Designing a nanobody against CheD

An isoleucine juts from a helix of the target, a probable chemoreceptor glutamine deamidase CheD from Desulfovibrionaceae, and the starting nanobody surrounds it with hydrophobic side chains. Every structure and binding effect described here comes from computation, not from experiment.

The target sequence: MKTIGPHMAKVFLQTGDCFIGVQPTLVTTVLGSCLAVTIHSPKMGIGAICHAFLPDSSTSRHQGPEPQICRFVDTALQNMLETMDKIGVPRRELCIKMFGGGQGVAVNNMEPSGSYNIGRRNIEMAKKLLKFARLDIQAQDVGGSQGRKLLFNTQTGEVWVKKLNKAQLAAVGDGRSRGSKF

The starting nanobody: QVQLVESGGGLAQAGGSLRLSCAASGRTLRNYIMAWFRQPPGKEREFVAAGSGGFENVYYADSVKGRFTISRDNAKNTVYLQMNSLKPEDTAVYYCAAIENLLRSGSPIDFYWGQGTQVTVSS

Predicted structure:
Amino acid sequence: MKTIGPHMAKVFLQTGDCFIGVQPTLVTTVLGSCLAVTIHSPKMGIGAICHAFLPDSSTSRHQGPEPQICRFVDTALQNMLETMDKIGVPRRELCIKMFGGGQGVAVNNMEPSGSYNIGRRNIEMAKKLLKFARLDIQAQDVGGSQGRKLLFNTQTGEVWVKKLNKAQLAAVGDGRSRGSKF
Amino acid sequence: QVQLVESGGGLAQAGGSLRLSCAASGRTLRNYIMAWFRQPPGKEREFVAAGSGGFENVYYADSVKGRFTISRDNAKNTVYLQMNSLKPEDTAVYYCAAIENLLRSGSPIDFYWGQGTQVTVSS
């Protein structure tokens, strides 16, 4: 694991965000039933990440076509892969990892309560799309009943995961566990 | 929005040099990935070179590595592609592109493209 330097940009990724790190960036996010997929080009030192909340944009009753691309696993993943295509990174060179999808886990009041299926459905959608695209998952830490705090280094592609219990998740949702210093 | 205008294309001899410029208006280039792509005759658009953020990291396609250099001038809000040791296979329309780094809910990641500049390399 590379040491994070004093000049590395830092981003907190919120629910429904996608991010592409052109310059070396440490991305932090906290997952309950949401899914993060990381996409990294080792050759270019560029990485992208989504924090998707729902699996499938076609089942949403939201008005307007594609109003919130990174809220859904399917559209977020497609957008990130297409962005890498446009940059010119061959898909065979991408390193893909996925994290989250906890069952019955809420990070804060912003995630739907009471749905035990969302985490699993997020995982299944990502696996389906990556298989269809003939892309392997290099590493994953998904499912279970605990939340996760992720640190993603867009330059190296390394991801660090800390499992969170209910008290730690409540503190994040309450704002008290803020201030990761990187 | 960013508006990009390429210039500097033209006819060159094999072994020669050209410098392409990509002038940006509307916004500064500081927060964008800046890239050059090219479309050879009858082929798909392909990646040439890219510079991240402050150009701490620059990247080249294998076919141009060692011959082409991407750089920028922040005062002029302009990105350059210095092309040395040109080959006939470098003949293409060259496009400049800018990419926004962060996508918030409700907005797609998008490229801002220039209109392209023709480079023709004769043998």
């Amino acid at each position: 694991m590379k040491t994070i330097g004093p000049h590395m940009a830092k981003v907190f990724l919120q629910t429904g965000d996608c991010f592409i790190g052109v310059q070396p960036t440490l991305v932090t996010t906290v997952l309950g039933s949401c899914l993060a997929v990381t996409i990294h080009s080792p050759k270019m030192g560029i990485g992208a990440i989504c924090h998707a909340f729902l699996p499938d944009s076609s089942t949403s009753r939201h008005q307007g076509p594609e109003p919130q691309i990174c809220r859904f696993v399917d559209t977020a993943l497609q957008n990130m892969l297409e962005t890498m295509d446009k940059i010119g990174v061959p898909r065979r060179e991408l390193c893909i990892k996925m994290f989250g999808g906890g069952q019955g886990v809420a990070v804060n009041n912003m995630e739907p309560s009471g749905s035990y299926n969302i985490g699993r459905r997020n995982i299944e959608m990502a696996k389906k799309l990556l298989k269809f695209a003939r892309l392997d998952i290099q590493a994953q830490d998904v499912g279970g009943s605990q939340g996760r705090k992720l640190l993603f280094n867009t330059q190296t592609g390394e991801v660090w995961v800390k499992k969170l219990n209910k008290a730690q998740l409540a503190a994040v949702g309450d704002g008290r566990s803020r201030g990761s210093k990187f | 929005q960013v508006q990009l205008v390429e210039s500097g294309g033209g006819l060159a001899q094999a072994g020669g040099s050209l410098r392409l410029s990509c002038a940006a208006s509307g916004r500064t280039l500081r927060n964008y990935i800046m890239a050059w792509f090219r479309q050879p005759p009858g082929k798909e658009r392909e990646f040439v070179a890219a510079g991240s953020g402050g150009f701490e990291n620059v990247y080249y396609a294998d076919s141009v590595k060692g011959r082409f250099t991407i750089s920028r001038d922040n005062a002029k809000n302009t990105v350059y592609l210095q092309m040395n040791s040109l080959k006939p296979e470098d003949t293409a329309v060259y496009y400049c592109a800018a990419i926004e780094n962060l996508l918030r809910s409700g907005s797609p990641i998008d490229f801002y493209w220039g209109q392209g500049t023709q480079v023709t390399v004769s043998s």

Residues are numbered sequentially along each chain, not by an antibody scheme. That isoleucine is the target's Ile87, and around it lie the binder's Ile33, Phe37, Phe47, Ile99 and Phe111. The binder's CDR3 loop also runs along a target strand, where Asn101 and Leu103 form backbone hydrogen bonds with the target's Ile20 and Cys18, respectively. Each design makes one replacement in the template, the best design so far, and is compared with it.

1. What does Gly51Ile do in the binder's CDR2, where the glycine has no lasting contact with the target? It is predicted to be neutral, and the template stays. Isoleucine finds no partner either. Elsewhere, the binder's Lys65 no longer sits near the like charge of the target's Lys43, with no evident benefit.

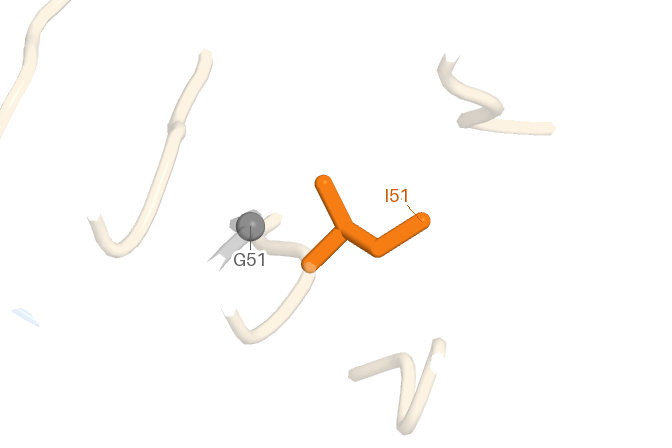
Gly51Ile, with the old side chain in gray and the new one in orange; target residues, blue in the close-ups, are too distant to appear here. These views use one predicted model apiece and draw its polar contacts as dashes; the text counts only contacts that most of the models share.

2. The binder's Phe111, in CDR3, rests against the target's Lys86 and Ile87, so what follows when Phe111Leu removes its ring? The design ranks about level with the template and is not kept. Leucine holds on to Lys86 but loses Ile87, suggesting that a smaller hydrophobic side chain can serve here.

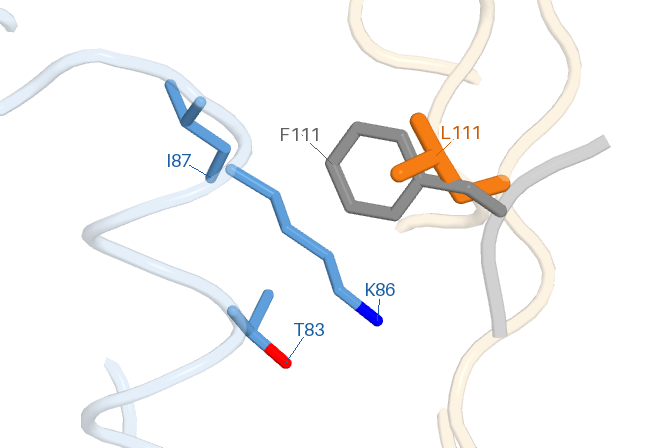
Phe111Leu beside the target's Thr83, Lys86 and Ile87.

3. How does Leu102Gly fare, taking away a CDR3 side chain that lies against the target's Phe19? Affinity is expected to stay much the same, and the template is unchanged. Glycine only grazes the strand, and the binder shifts. Its Leu103 takes over the packing on Phe19, and its Gly106 gains backbone hydrogen bonds to the target's Gly16 and Cys70. These may offset the loss of Leu103's backbone bond and of a salt bridge from the binder's Arg104 to the target's Asp17.

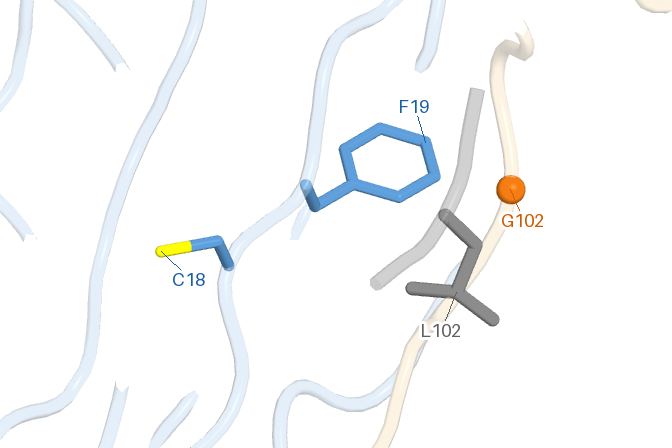
Leu102Gly with the target's Cys18 and Phe19.

4. Ala50, in the binder's CDR2, just brushes the target's Met44. What happens with the longer, polar side chain of Ala50Gln? The replacement is predicted to be deleterious and is dropped. No reliable pose emerges, so the new contacts are unknown; glutamine may be too large or too polar for this hydrophobic neighborhood.

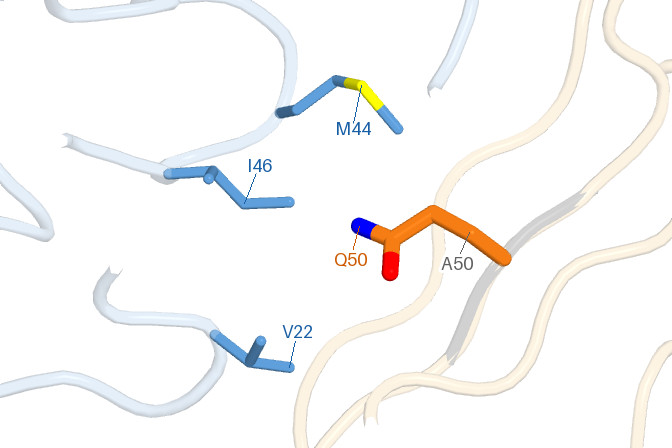
Ala50Gln, laid onto the template's pose, with the target's Val22, Met44 and Ile46.

5. What about reversing a charge with Glu56Arg, at a CDR2 position that makes no stable contact? The modelled interaction is about as strong as before, so the template stands. Arginine does not engage the target either. Some contacts lapse elsewhere, including that of the binder's Pro108 with the target's Ile69, at no apparent cost.

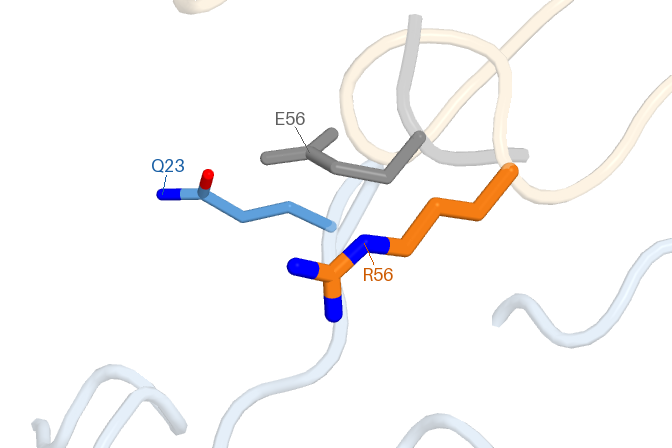
Glu56Arg with the target's Gln23.

6. Ser52, also in CDR2, lightly touches the target's Val22. What comes of Ser52Leu? The effect is predicted to be neutral, and serine stays. Leucine packs against the target's Gln23 in a shifted pose, where the binder's Phe37 and Phe47 leave the target's Lys86, Ile87 and Gly88 for Met44 and Val22. One set of contacts seems to be traded for another of similar worth.

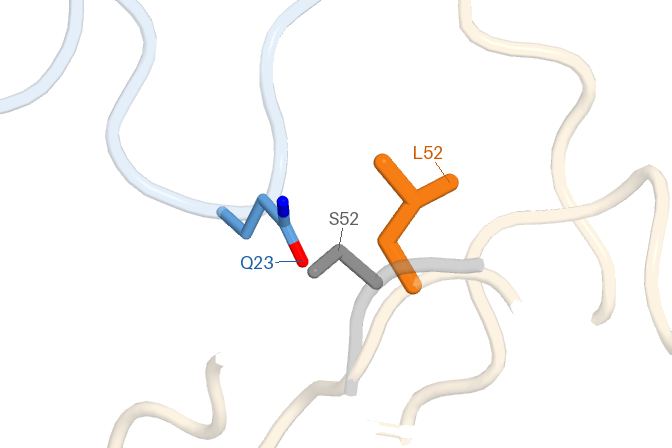
Ser52Leu near the target's Gln23, with the old binder laid onto the new pose.

7. In CDR3, Ser105 hydrogen-bonds to the backbone of the target's Gly16. How does the longer reach of Ser105Gln play out? This design is expected to be a comparable binder and is not carried forward. Glutamine bonds to the backbone of the target's Thr15 and leans on Gly16, probably an even exchange.

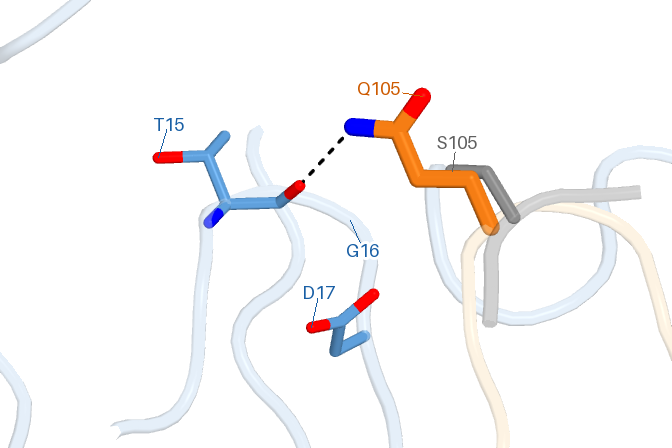
Ser105Gln with the target's Thr15, Gly16 and Asp17.

8. Phe55, in CDR2, has no persistent contact with the target. What does Phe55Arg bring? The modelled interaction gets stronger, and this design becomes the template. Arginine makes no lasting contact either, so its own contacts do not explain the gain. Elsewhere, the binder's Asn31 hydrogen-bonds to the target's Gln23, its Asn57 bonds to the backbone of Lys43, and its Ala50 meets Ile87. Its Lys65 no longer lies near Lys43, while Ile99 and Leu102 lose some packing. The benefit may come indirectly from this rearrangement.

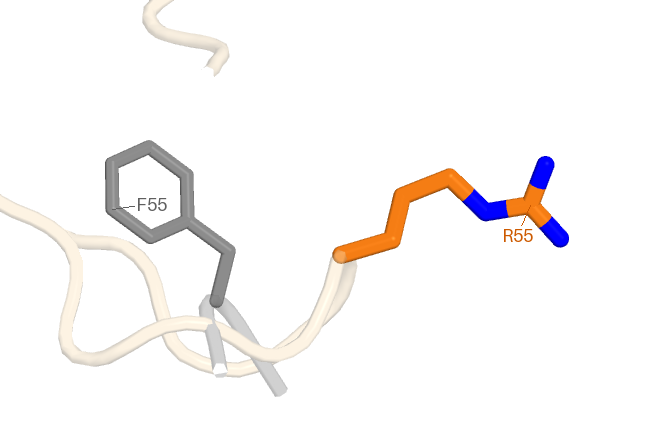
Phe55Arg, with the old binder laid onto the new pose and no target residue near enough to draw.

9. The binder's Gly51 now grazes the target's Met44. What is the effect of Gly51Tyr? The design ranks far lower and is discarded. Tyrosine gains no steady contact, the new contacts of the binder's Asn31, Ala50 and Asn57 vanish, and CDR3 regains the backbone pairing of the starting design. Isoleucine was tolerated on the earlier template, so the trouble may lie in the larger ring, or in the new arrangement having less room here.

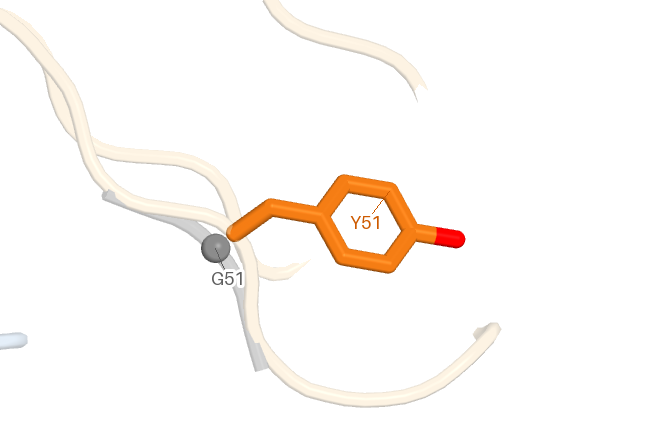
Gly51Tyr, with the old binder laid onto the new pose and no target residue within drawing range.

10. In the template, Asn101 of CDR3 lies against the target's Phe19, Gly21 and Val22 and hydrogen-bonds to the backbone of Val22 and Gln23. How does Asn101Ser compare? It is expected to reduce affinity, so asparagine stays. Serine only skims the target's Phe19 and Ile20, and the binder's Asn31 loses its bond to Gln23. Though still polar, serine is probably too short to reach the amide's partners.

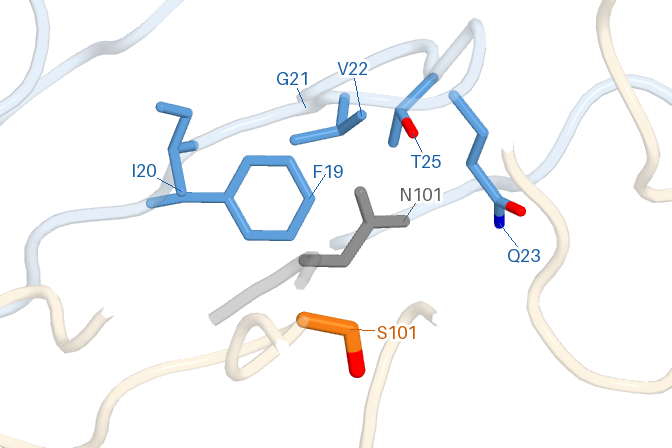
Asn101Ser among the target's Phe19, Ile20, Gly21, Val22, Gln23 and Thr25.

11. And Asn101Gly, which swaps that same packed, hydrogen-bonded side chain for backbone flexibility? This design is expected to be a weaker binder than the template and is set aside. Glycine scarcely reaches the target's Ile20 and Val22, and the binder's Leu102 and Arg104 lose their backbone bonds to Ile20 and Cys18. Both replacements at this position suggest that asparagine's reach and hydrogen bonding help anchor the loop.

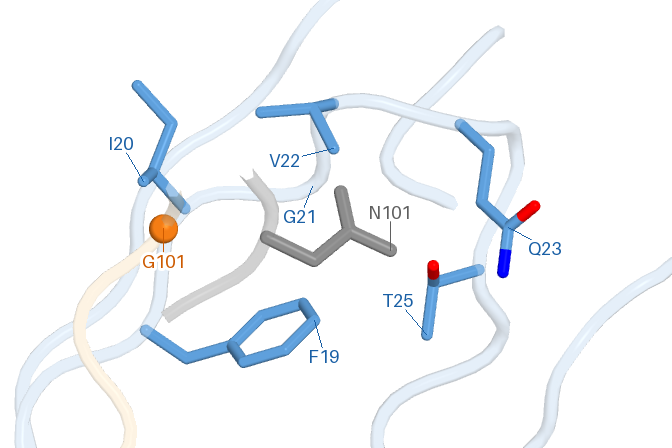
Asn101Gly with the target's Phe19 through Gln23 and Thr25.

12. The binder's Leu102 now meets the target through a backbone hydrogen bond with Ile20. Where does Leu102Lys leave the design? It ranks lower, and leucine is retained. Lysine makes only glancing contact with the target's Cys18 and Phe19, the backbone bond is gone, and the binder's Tyr59 loses the target's Gly88. Since glycine was tolerated on the earlier template, a charge that disturbs the strand pairing may matter more than the missing leucine.

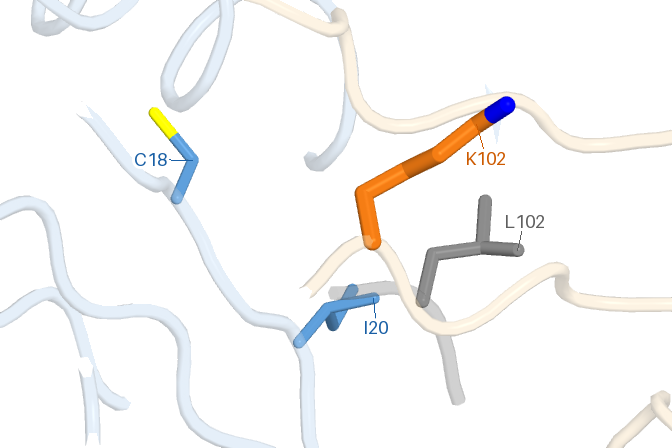
Leu102Lys with the target's Cys18 and Ile20.

13. With the binder's Phe111 still against the target's Lys86 and Ile87, what does Phe111Ser do? It is predicted to be strongly deleterious and is not adopted. The binder cannot be placed with confidence, so no contacts can be read. Taken with the neutral leucine result, this suggests a need for hydrophobic bulk against the helix, which a small polar side chain cannot supply.

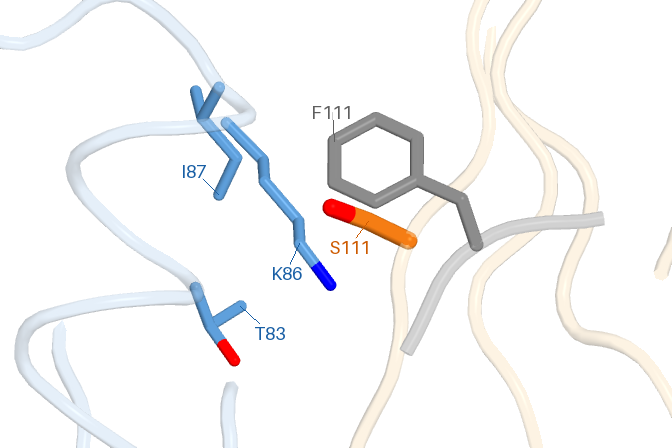
Phe111Ser with the target's Thr83, Lys86 and Ile87.

14. Arg104, in CDR3, currently holds the target's Cys18 through a backbone hydrogen bond. What follows from Arg104Trp? The modelled interaction gets much stronger, making this the new template. Tryptophan keeps the backbone bond, nestles against the target's Cys18, Phe19, Ile20, Ile69 and Cys70, and hydrogen-bonds to Asn79. The binder's Ser105 gains backbone bonds with Ile69 and Cys70, and its Asn101 bonds to the target's Thr25. The indole probably suits this largely hydrophobic pocket because it combines a broad nonpolar face with a hydrogen-bond donor.

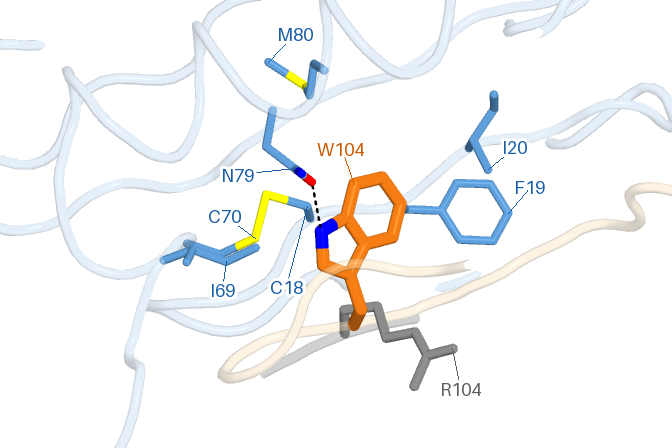
Arg104Trp with the target's Cys18, Phe19, Ile20, Ile69, Cys70, Asn79 and Met80.

15. Asn31, in the binder's CDR1, rests against the target's Gln23. What results from Asn31Thr? The replacement is expected to enhance affinity and is carried forward. Threonine only brushes the target's Val22 and Gln23, so the contacts do not account for the improvement.

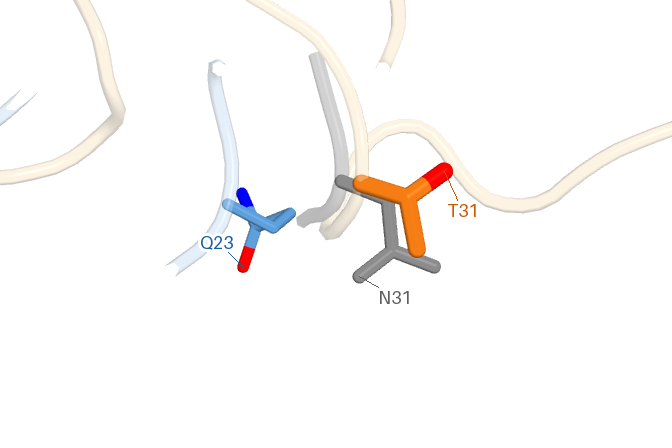
Asn31Thr beside the target's Gln23.

The best design overall combines Phe55Arg, Arg104Trp and Asn31Thr. It ranks far higher than the starting nanobody, and its interface is predicted with confidence.

Its sequence: QVQLVESGGGLAQAGGSLRLSCAASGRTLRTYIMAWFRQPPGKEREFVAAGSGGRENVYYADSVKGRFTISRDNAKNTVYLQMNSLKPEDTAVYYCAAIENLLWSGSPIDFYWGQGTQVTVSS

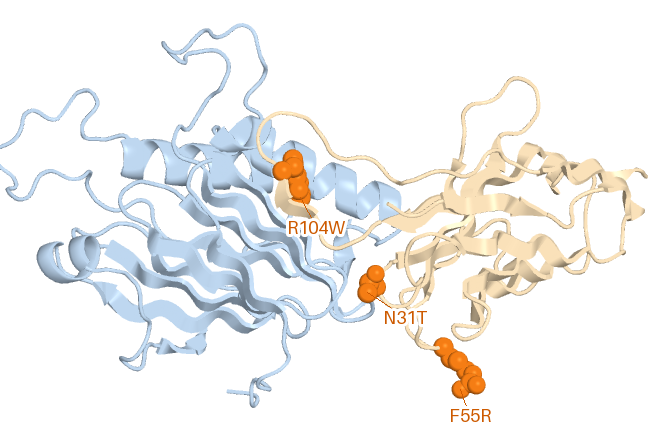
The whole final complex, with the target in pale blue, the binder in pale orange and the side chains that differ from the start as orange spheres.

What, then, does this target want from a binder? The predictions favor a CDR3 whose backbone, at positions 102 and 104, pairs with the target's Ile20 and Cys18. They favor tryptophan at binder position 104, filling the pocket between that strand and the target's Ile69, Cys70, Asn79 and Met80, and asparagine at 101, bonding to the target's Val22, Gln23 and Thr25. Binder position 111 does well with a sizable hydrophobic side chain against the helix that carries the target's Lys86 and Ile87.

In the final model, the binder's Ile33, Phe47, Tyr59 and Ile99 add packing, and its Asp110 forms a salt bridge with the target's Lys86, though no replacement tests these. Arginine at binder position 55 and threonine at 31 are also favored, for reasons that remain unclear. The predictions argue against shortening the binder's Asn101, and against serine at 111, lysine at 102, glutamine at 50 and tyrosine at 51.